The target is a helix-turn-helix DNA binding domain protein from Caudoviricetes: MSDIYVKPRTASVTLRCDKCGTGWESDLYRPERWGDEVKAAQPAFDAGWTLYVAARGRRVYCPHHRPTVPMRLLHGTPNRG

The starting antibody Fv, with residues tagged HC (heavy chain) or LC (light chain) and numbered sequentially along each: VH: QVQLVQSGAEVKKPGSSVKVSCKASGGISINGLTSWVRQAPGQGLEWMGWIIPLFNFENYAQKFQGRVIITADESSNTAYMELNSLKSEDTAVYYCAKIDDRKHKSYLSSLIVELDIWGQGTMVTVSS VL: DIVLTQTPLSLPVSLGDQASISCRSSQSLLLDDGNNSLHWYLQKPGQSPKLLIYKASNRASGVPDRFSGSGSGTDFTLKISRVEAEDLGVYFCSQSNLALPMTFGAGTKLELK

Predicted structure:
């Protein structure tokens, strides 16, 4: 008798500040749809982490940092905030 | 069978508005990115804007800013594009198109969006 | 906005020919992650566009291997190794990323001689 086991796929979101390299990691979650990682990262965004976009890439900042050039904010609330 | 089904053809007068619907079915969610693209008769493709209902994000082409409103209704899994102050130049086929939100897993790590799924198109004729 | 210039605008072929279509971007489409935000669509007569190639070189599901995409940065090419009747239509290159207005090339009509 043979059984087939498929291990449930779980993941975490890792954010790393583009200015200082400080890391943040989410709890484990199950990615099912595009955008699910935002739910897993919401505690970081609530705590002041931000994600910005520009033409050639994206940038992530911890609560202590911000982009030094104009970029569009997609997630998070800059502190002061 | 993944589908985007759009509302039927419309004939409009200049100065009026049109609202085209785009219903997603077959397991895809309207909460992901939906883009609207139009094509005038015999012409190329022109991007109008996109919406990501999951995050309440929207982006409009500068040409249409102030005239186009893109919305979504999660309960009916339907997106809408409303174009106001219609002109004869707005005569076109209007398409909705989506990422396949079951395949894309890297929203936070990637800016790139390809449109996997297209609606059948809605002809809007604006006759002066 | 990023301008995409396709050449040729019309490409007459015989069935079985090799076809090659160029797309040149006014700005580099190579992103920080090493991917290019350049895609190819085919619009057959009377139909909606259909994704053929994404991220410059990846075939979409169900696309035959006679289609190939190449290039990086500003210069991109779509090749069809053996044109079949079902390949006729208008080919569009497109760039899209979340930070920019999406744009399309003017299209290349692949048609029988």

Every structure and binding effect described here is predicted by computation, not measured.

## Step 1: HC Tyr107

Q: HC Tyr107 rests against the target's Trp34 and makes a backbone hydrogen bond to its Glu37. Is weaker binding predicted with leucine in place of this tyrosine?

A: No, better binding is predicted, and this becomes the baseline, the design to beat. Leucine keeps Trp34, loses the Glu37 bond and reaches target Leu74, while HC His104 picks up target Pro31. This greasy spot may prefer a side chain without tyrosine's polar hydroxyl.

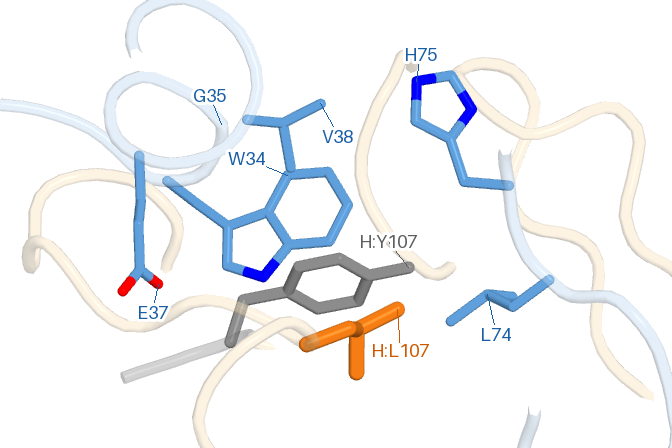
Leucine (orange) in place of HC Tyr107 (gray), with target residues including Trp34, Glu37 and Leu74 in blue. Only one of the repeated predictions is pictured each time, with dashes for its possible hydrogen bonds; some don't hold up in repeat predictions, and the text doesn't count them.

## Step 2: HC Leu54 and HC Glu58

Q: HC Leu54 touches target Trp34, and HC Glu58 has a backbone hydrogen bond to target Arg72. How does modelled binding compare with glutamine in place of HC Leu54 and aspartate in place of HC Glu58?

A: Predicted binding is about the same, so the baseline stays. Glutamine touches Trp34 and target Val38, and aspartate adds a salt bridge to Arg72. Contacts lost with target Pro31 and Arg33 may offset those gains.

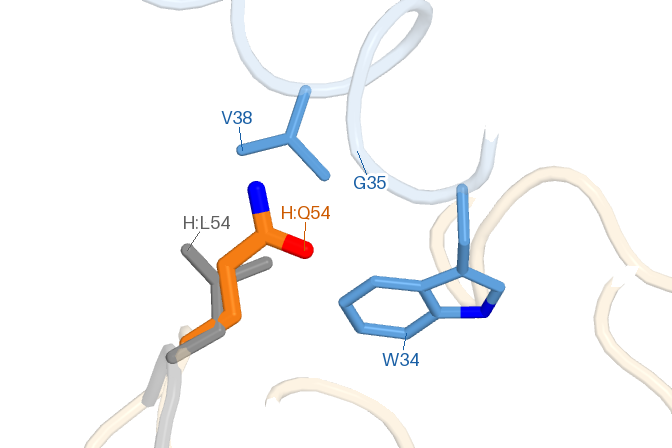
Glutamine in place of HC Leu54, beside target Trp34, Gly35 and Val38.

## Step 3: HC Phe55 and HC Phe57

Q: HC Phe55 lies against target Val38, Leu74 and His75, and HC Phe57 against target Arg72 and Leu74. How does computed affinity change with lysine in place of HC Phe55 and tyrosine in place of HC Phe57?

A: Predicted affinity falls, and both edits are dropped. Lysine hydrogen-bonds to His75 and tyrosine to Arg72, but lysine lets go of Val38 and Leu74. The polar bonds probably fail to repay the lost hydrophobic packing, though neither edit is tested alone.

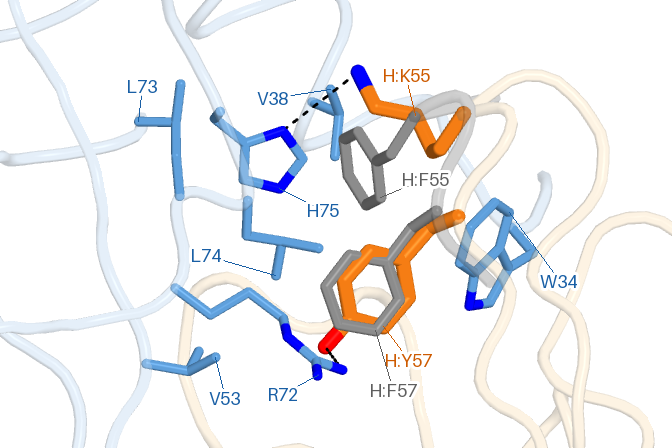
Lysine in place of HC Phe55 and tyrosine in place of HC Phe57, near target Val38, Arg72, Leu74 and His75.

## Step 4: HC Phe55 and LC Leu31

Q: HC Phe55 covers target Val38, Leu74 and His75, while LC Leu31 leans on target Arg56. Would tryptophan in place of HC Phe55 and glycine in place of LC Leu31 be expected to weaken binding?

A: Yes, weaker binding is predicted, so the baseline holds. Tryptophan adds target Leu51, but glycine hardly reaches Arg56, and HC Asp101 loses its backbone bond to target Trp34. The bulkier ring, the missing leucine or both could be responsible.

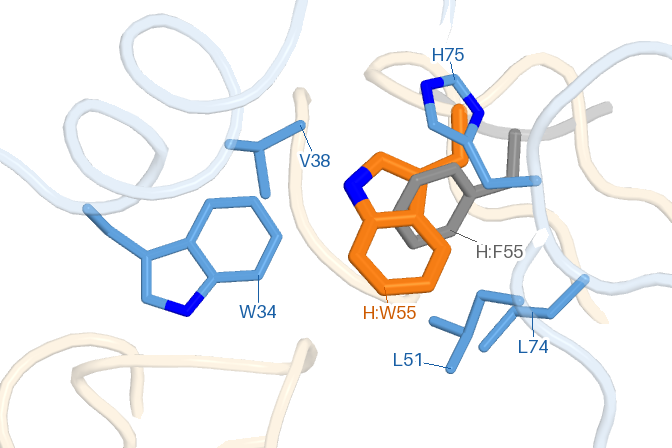
Tryptophan in place of HC Phe55, among target Val38, Leu51, Leu74 and His75.

## Step 5: HC Lys103

Q: HC Lys103 shares a backbone-to-backbone hydrogen bond with target Trp34. How does a variant with asparagine in place of this lysine compare with the baseline?

A: It is modelled to bind about equally well and is not kept. Asparagine has no lasting target contact, which suggests that the bond contributes little.

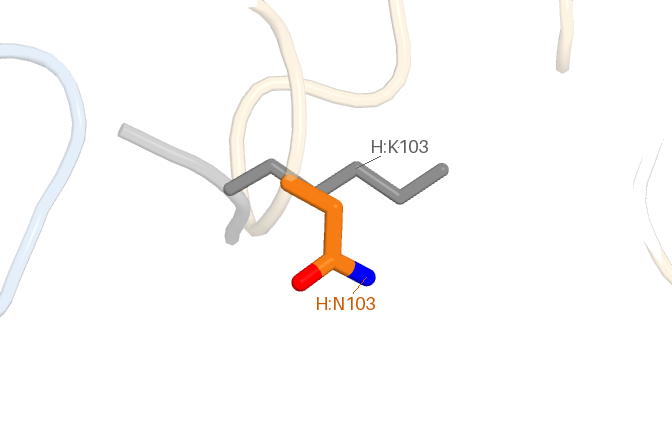
Asparagine in place of HC Lys103, with no target residue close enough to draw.

## Step 6: HC Leu107

Q: HC Leu107 touches target Trp34 and Leu74. What does phenylalanine in place of this leucine do to predicted affinity?

A: Computed affinity hardly moves, and leucine stays. The ring keeps both contacts and adds target Val38 and a backbone hydrogen bond to Glu37, while HC Leu108 loses target Phe45. Since phenylalanine matches leucine, tyrosine's drawback is more plausibly its hydroxyl than its ring.

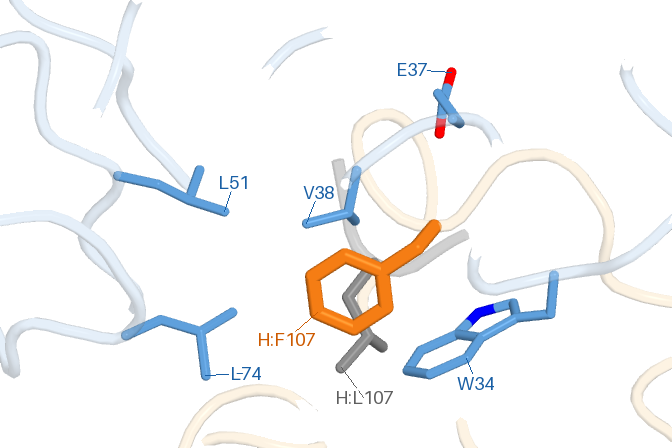
Phenylalanine in place of HC Leu107, near target Trp34, Glu37, Val38 and Leu74.

## Step 7: HC Gly32 and HC Leu111

Q: HC Gly32 grazes target Trp34, and HC Leu111 sits on target Val53 and Gly57. Is binding expected to suffer with valine in place of HC Gly32 and threonine in place of HC Leu111?

A: No, comparable binding is predicted, and the baseline is unchanged. Valine settles against Trp34, while threonine keeps Val53 and trades Gly57 for target Arg58. The edits may each be neutral, or they may cancel.

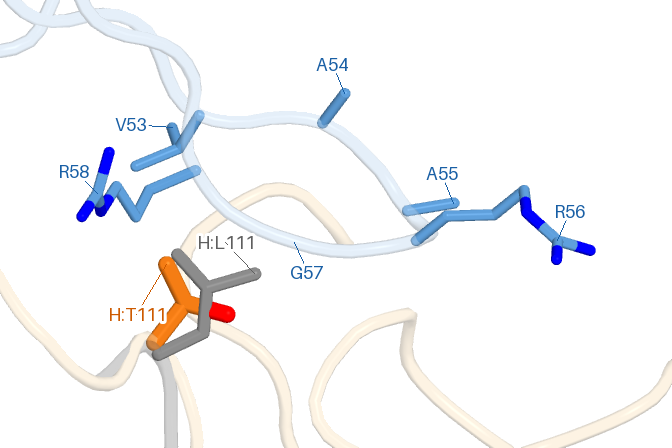
Threonine in place of HC Leu111, beside target Val53, Gly57 and Arg58.

## Step 8: HC Asp101 and HC Ser109

Q: HC Asp101 lies against target Trp34, their backbones hydrogen-bonded, and HC Ser109 just brushes target Arg58. How does modelled binding compare with glutamate in place of HC Asp101 and histidine in place of HC Ser109?

A: Predicted binding is tighter, and both edits join the baseline. Glutamate stays against Trp34 without the backbone bond, and histidine hydrogen-bonds to target Glu37. Trp34 gains a backbone bond from HC His104 but loses HC Ile52 and HC Ile99. The rearranged hydrogen bonds may help, though neither edit can claim the credit alone.

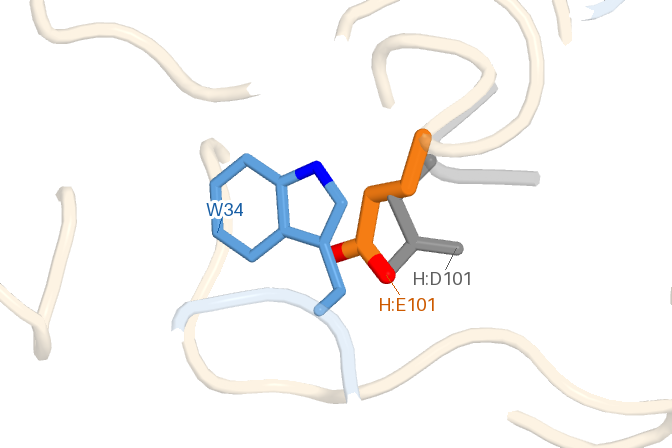
Glutamate in place of HC Asp101 beside target Trp34, with the old binder overlaid on the new pose.

## Step 9: HC Phe57, HC Ser110 and LC Asp32

Q: HC Phe57 touches target Arg72 and Leu74, and HC Ser110 skims target Arg58. LC Asp32 forms salt bridges with target Arg56 and Arg59, also holding Arg56 through packing and a backbone bond. How does computed affinity respond to leucine in place of HC Phe57, threonine in place of HC Ser110 and tyrosine in place of LC Asp32?

A: Predicted affinity rises, and all three carry forward. Leucine keeps only Leu74, and threonine has no stable contact. Tyrosine gives up both salt bridges but otherwise holds Arg56 as before. Elsewhere, HC Phe55 reaches target Leu51 and backbone bonds form to target Trp34 and Glu37, though HC His109 loses its Glu37 bond. A better overall fit may outweigh the salt bridges, which are often worth little when exposed to water.

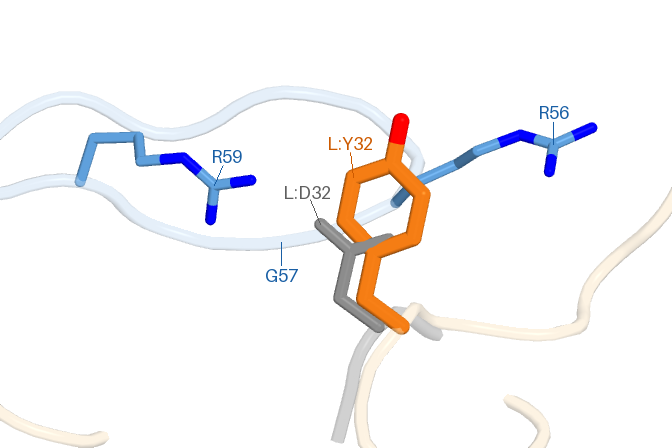
Tyrosine in place of LC Asp32, near target Arg56, Gly57 and Arg59.

## Step 10: LC Leu100

Q: LC Leu100 rests on target Ala55. Would weaker binding be predicted with phenylalanine in place of this leucine?

A: No, similar binding is expected, and leucine remains. The ring touches the same alanine while nearby contacts shuffle. A lone methyl group probably offers a larger side chain little more to cover.

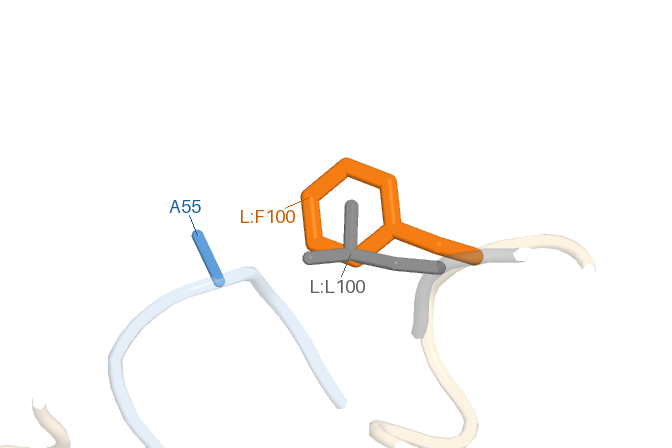
Phenylalanine in place of LC Leu100, beside target Ala55.

## Step 11: HC Leu107

Q: HC Leu107 now touches target Trp34 and Val38, with a backbone hydrogen bond to Glu37. How is the design expected to bind with isoleucine in place of this leucine?

A: Much like the baseline, by prediction, so the edit is set aside. Isoleucine retains only Trp34, suggesting that nonpolar contact with that ring matters more than exact shape.

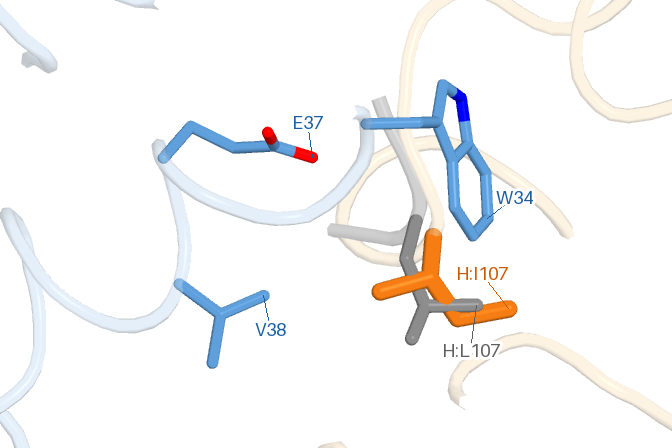
Isoleucine in place of HC Leu107, near target Trp34, Glu37 and Val38.

## Step 12: HC Leu54

Q: HC Leu54 now spans target Trp34, Gly35 and Val38. How does valine in place of this leucine change computed affinity?

A: It lowers predicted affinity and is discarded. Valine reaches only Val38. The longer glutamine is tolerated in step 2's pair, so reach may count for more here than greasiness alone.

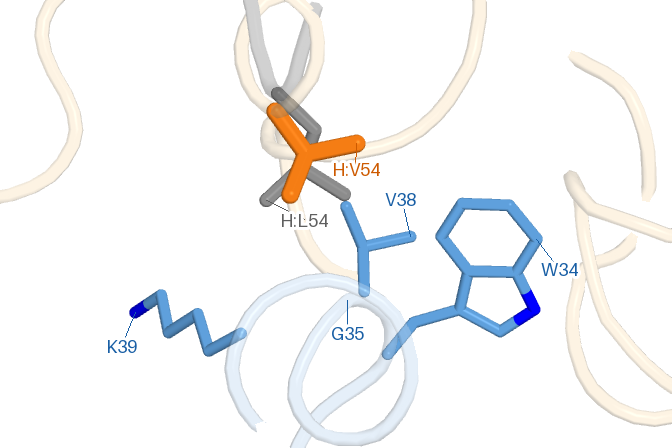
Valine in place of HC Leu54, near target Trp34, Gly35, Val38 and Lys39.

## Step 13: HC His109

Q: HC His109 now makes only glancing contact with target Arg58. Is proline in place of this histidine expected to weaken binding?

A: Yes, far weaker binding is predicted, and histidine stays. The variant cannot be placed reliably on the target, so there are no contacts to read. Proline restricts the backbone and removes its amide hydrogen, which may distort the loop carrying HC Leu107 and HC Leu108.

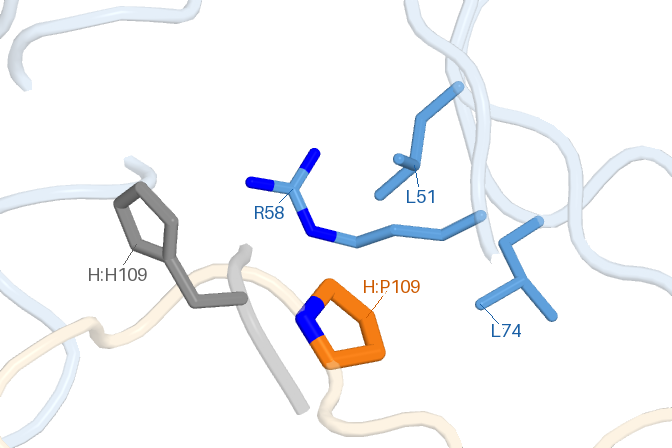
Proline in place of HC His109, overlaid on the earlier pose near target Leu51, Arg58 and Leu74.

## Step 14: HC Phe55

Q: HC Phe55 nestles among target Val38, Leu51, Leu74 and His75. How does predicted binding compare with leucine in place of this phenylalanine?

A: Modelled binding is about level, leaving the baseline as it is. Leucine keeps all those contacts except Leu51, so the patch seems to accept a hydrophobic side chain with or without a ring.

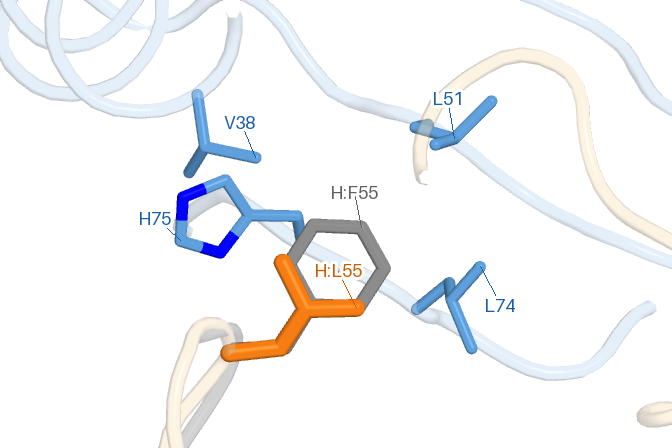
Leucine in place of HC Phe55, among target Val38, Leu51, Leu74 and His75.

## Step 15: LC Ala99

Q: LC Ala99 sits against target Val53 and Ala54. What happens to predicted affinity with phenylalanine in place of this alanine?

A: Computed affinity drops, so alanine stays. The ring keeps both contacts and adds target Ala55, Met71 and Arg72. Those gains do not explain the result, though the extra bulk may strain the fit.

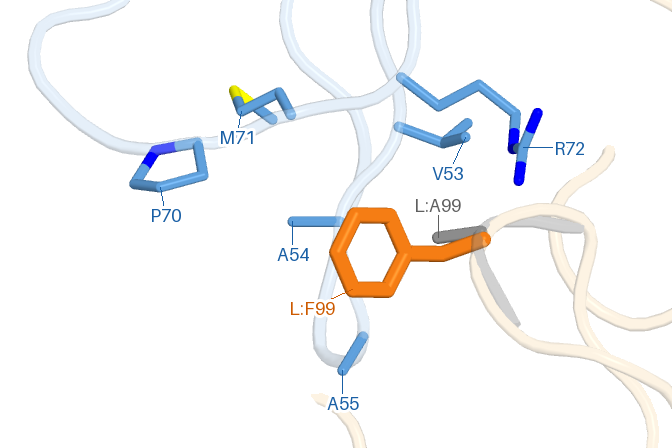
Phenylalanine in place of LC Ala99, near target Val53, Ala54, Ala55, Met71 and Arg72.

## Step 16: HC Gly32

Q: HC Gly32 scarcely meets target Trp34. Is poorer binding predicted with leucine in place of this glycine?

A: Yes, much poorer binding is expected, and the edit is dropped. Leucine presses on Trp34, and HC Glu101 loses its backbone bond to that residue. Valine is tolerated in step 7's pair, on an earlier baseline, so leucine's extra length may crowd the site.

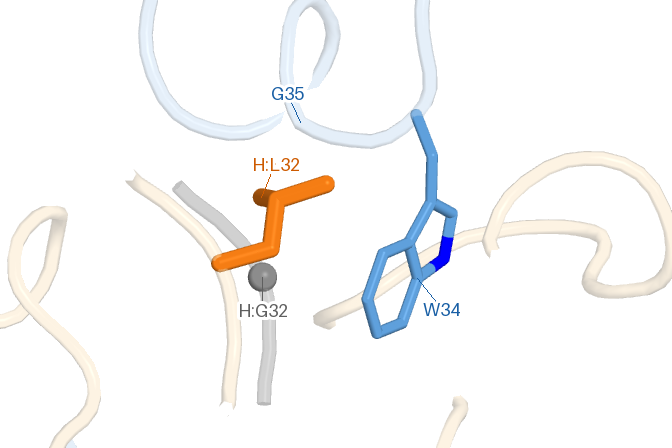
Leucine in place of HC Gly32, beside target Trp34 and Gly35.

## Step 17: HC Leu33

Q: HC Leu33 has no persistent contact with the target. How does a variant with isoleucine in place of this leucine compare?

A: It is predicted to bind more tightly and becomes the baseline. Isoleucine also stays off the target, but HC His104 now rests on target Trp34, and backbone hydrogen bonds link HC Leu108 to target Glu37 and LC Leu30 to target Arg56. The effect is presumably indirect, perhaps through internal packing that positions the loops.

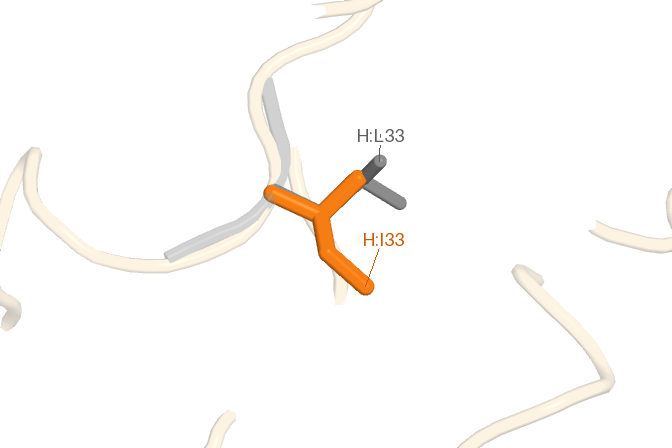
Isoleucine in place of HC Leu33, with no target residue near enough to show.

## Step 18: HC Ser106, LC Tyr32 and LC Leu98

Q: HC Ser106 touches target Glu37, LC Tyr32 holds target Arg56, and LC Leu98 grazes target Val53, Arg72 and Leu74. How does computed affinity change with arginine in place of HC Ser106 and phenylalanine in place of both LC Tyr32 and LC Leu98?

A: Predicted affinity falls sharply, and none is kept. The Glu37 and Arg56 contacts survive, and LC Phe98 meets Leu74 and makes a backbone bond to Arg72, so the contacts offer no explanation. Added positive charge near an arginine-rich surface is one possibility, but the three edits cannot be separated.

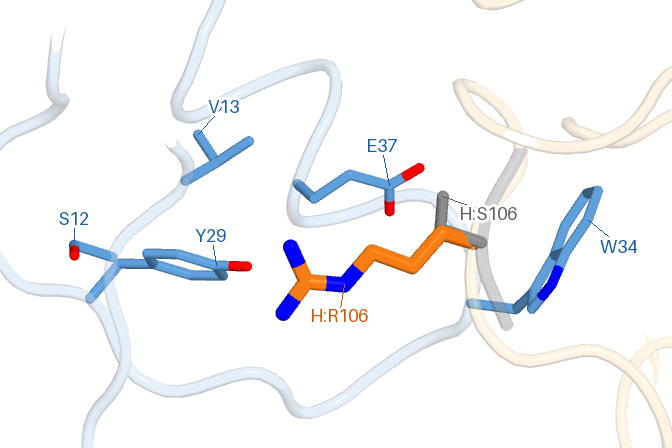
Arginine in place of HC Ser106, near target Val13, Tyr29, Trp34 and Glu37.

## The resulting design

The best design is the baseline from step 17, predicted to bind far better than the start, with a confidently modelled interface. It carries HC Ile33, HC Leu57, HC Glu101, HC Leu107, HC His109, HC Thr110 and LC Tyr32.

Its sequence: VH: QVQLVQSGAEVKKPGSSVKVSCKASGGISINGITSWVRQAPGQGLEWMGWIIPLFNLENYAQKFQGRVIITADESSNTAYMELNSLKSEDTAVYYCAKIDERKHKSLLHTLIVELDIWGQGTMVTVSS VL: DIVLTQTPLSLPVSLGDQASISCRSSQSLLLYDGNNSLHWYLQKPGQSPKLLIYKASNRASGVPDRFSGSGSGTDFTLKISRVEAEDLGVYFCSQSNLALPMTFGAGTKLELK

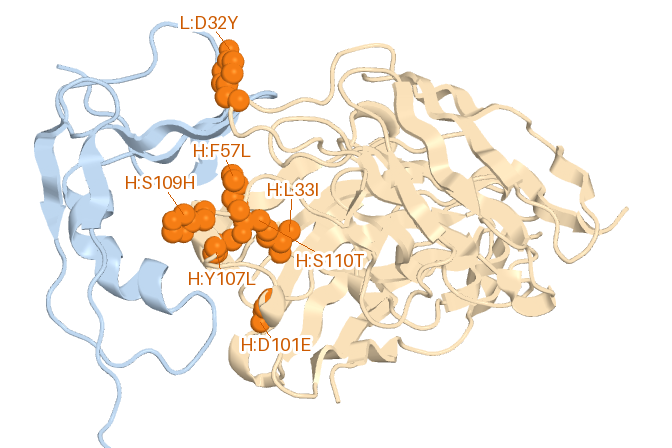
The whole final complex, with the target pale blue, the binder pale orange and side chains that differ from the start as orange spheres.

## What this target wants

The predictions favor hydrophobic cover over target Trp34, Val38 and Leu74. Leucine, isoleucine or phenylalanine serves at HC 107, phenylalanine or leucine at HC 55, and a side chain with leucine's reach at HC 54. HC Glu101, HC His104 and HC Leu108 add packing and backbone hydrogen bonds around target Trp34 and Glu37, and isoleucine at HC 33 seems to help indirectly.

Along target Val53 to Arg56, they favor small alanine at LC 99, a nonpolar residue at LC 100, and LC Leu31 and LC Tyr32 against the arginine, where a salt bridge appears dispensable.

They disfavor proline at HC 109 and leucine at HC 32 strongly, and also valine at HC 54, tyrosine at HC 107 and phenylalanine at LC 99. Lysine or tryptophan at HC 55, glycine at LC 31, arginine at HC 106 and phenylalanine at LC 32 or LC 98 deserve caution, though each loses predicted affinity only alongside other edits.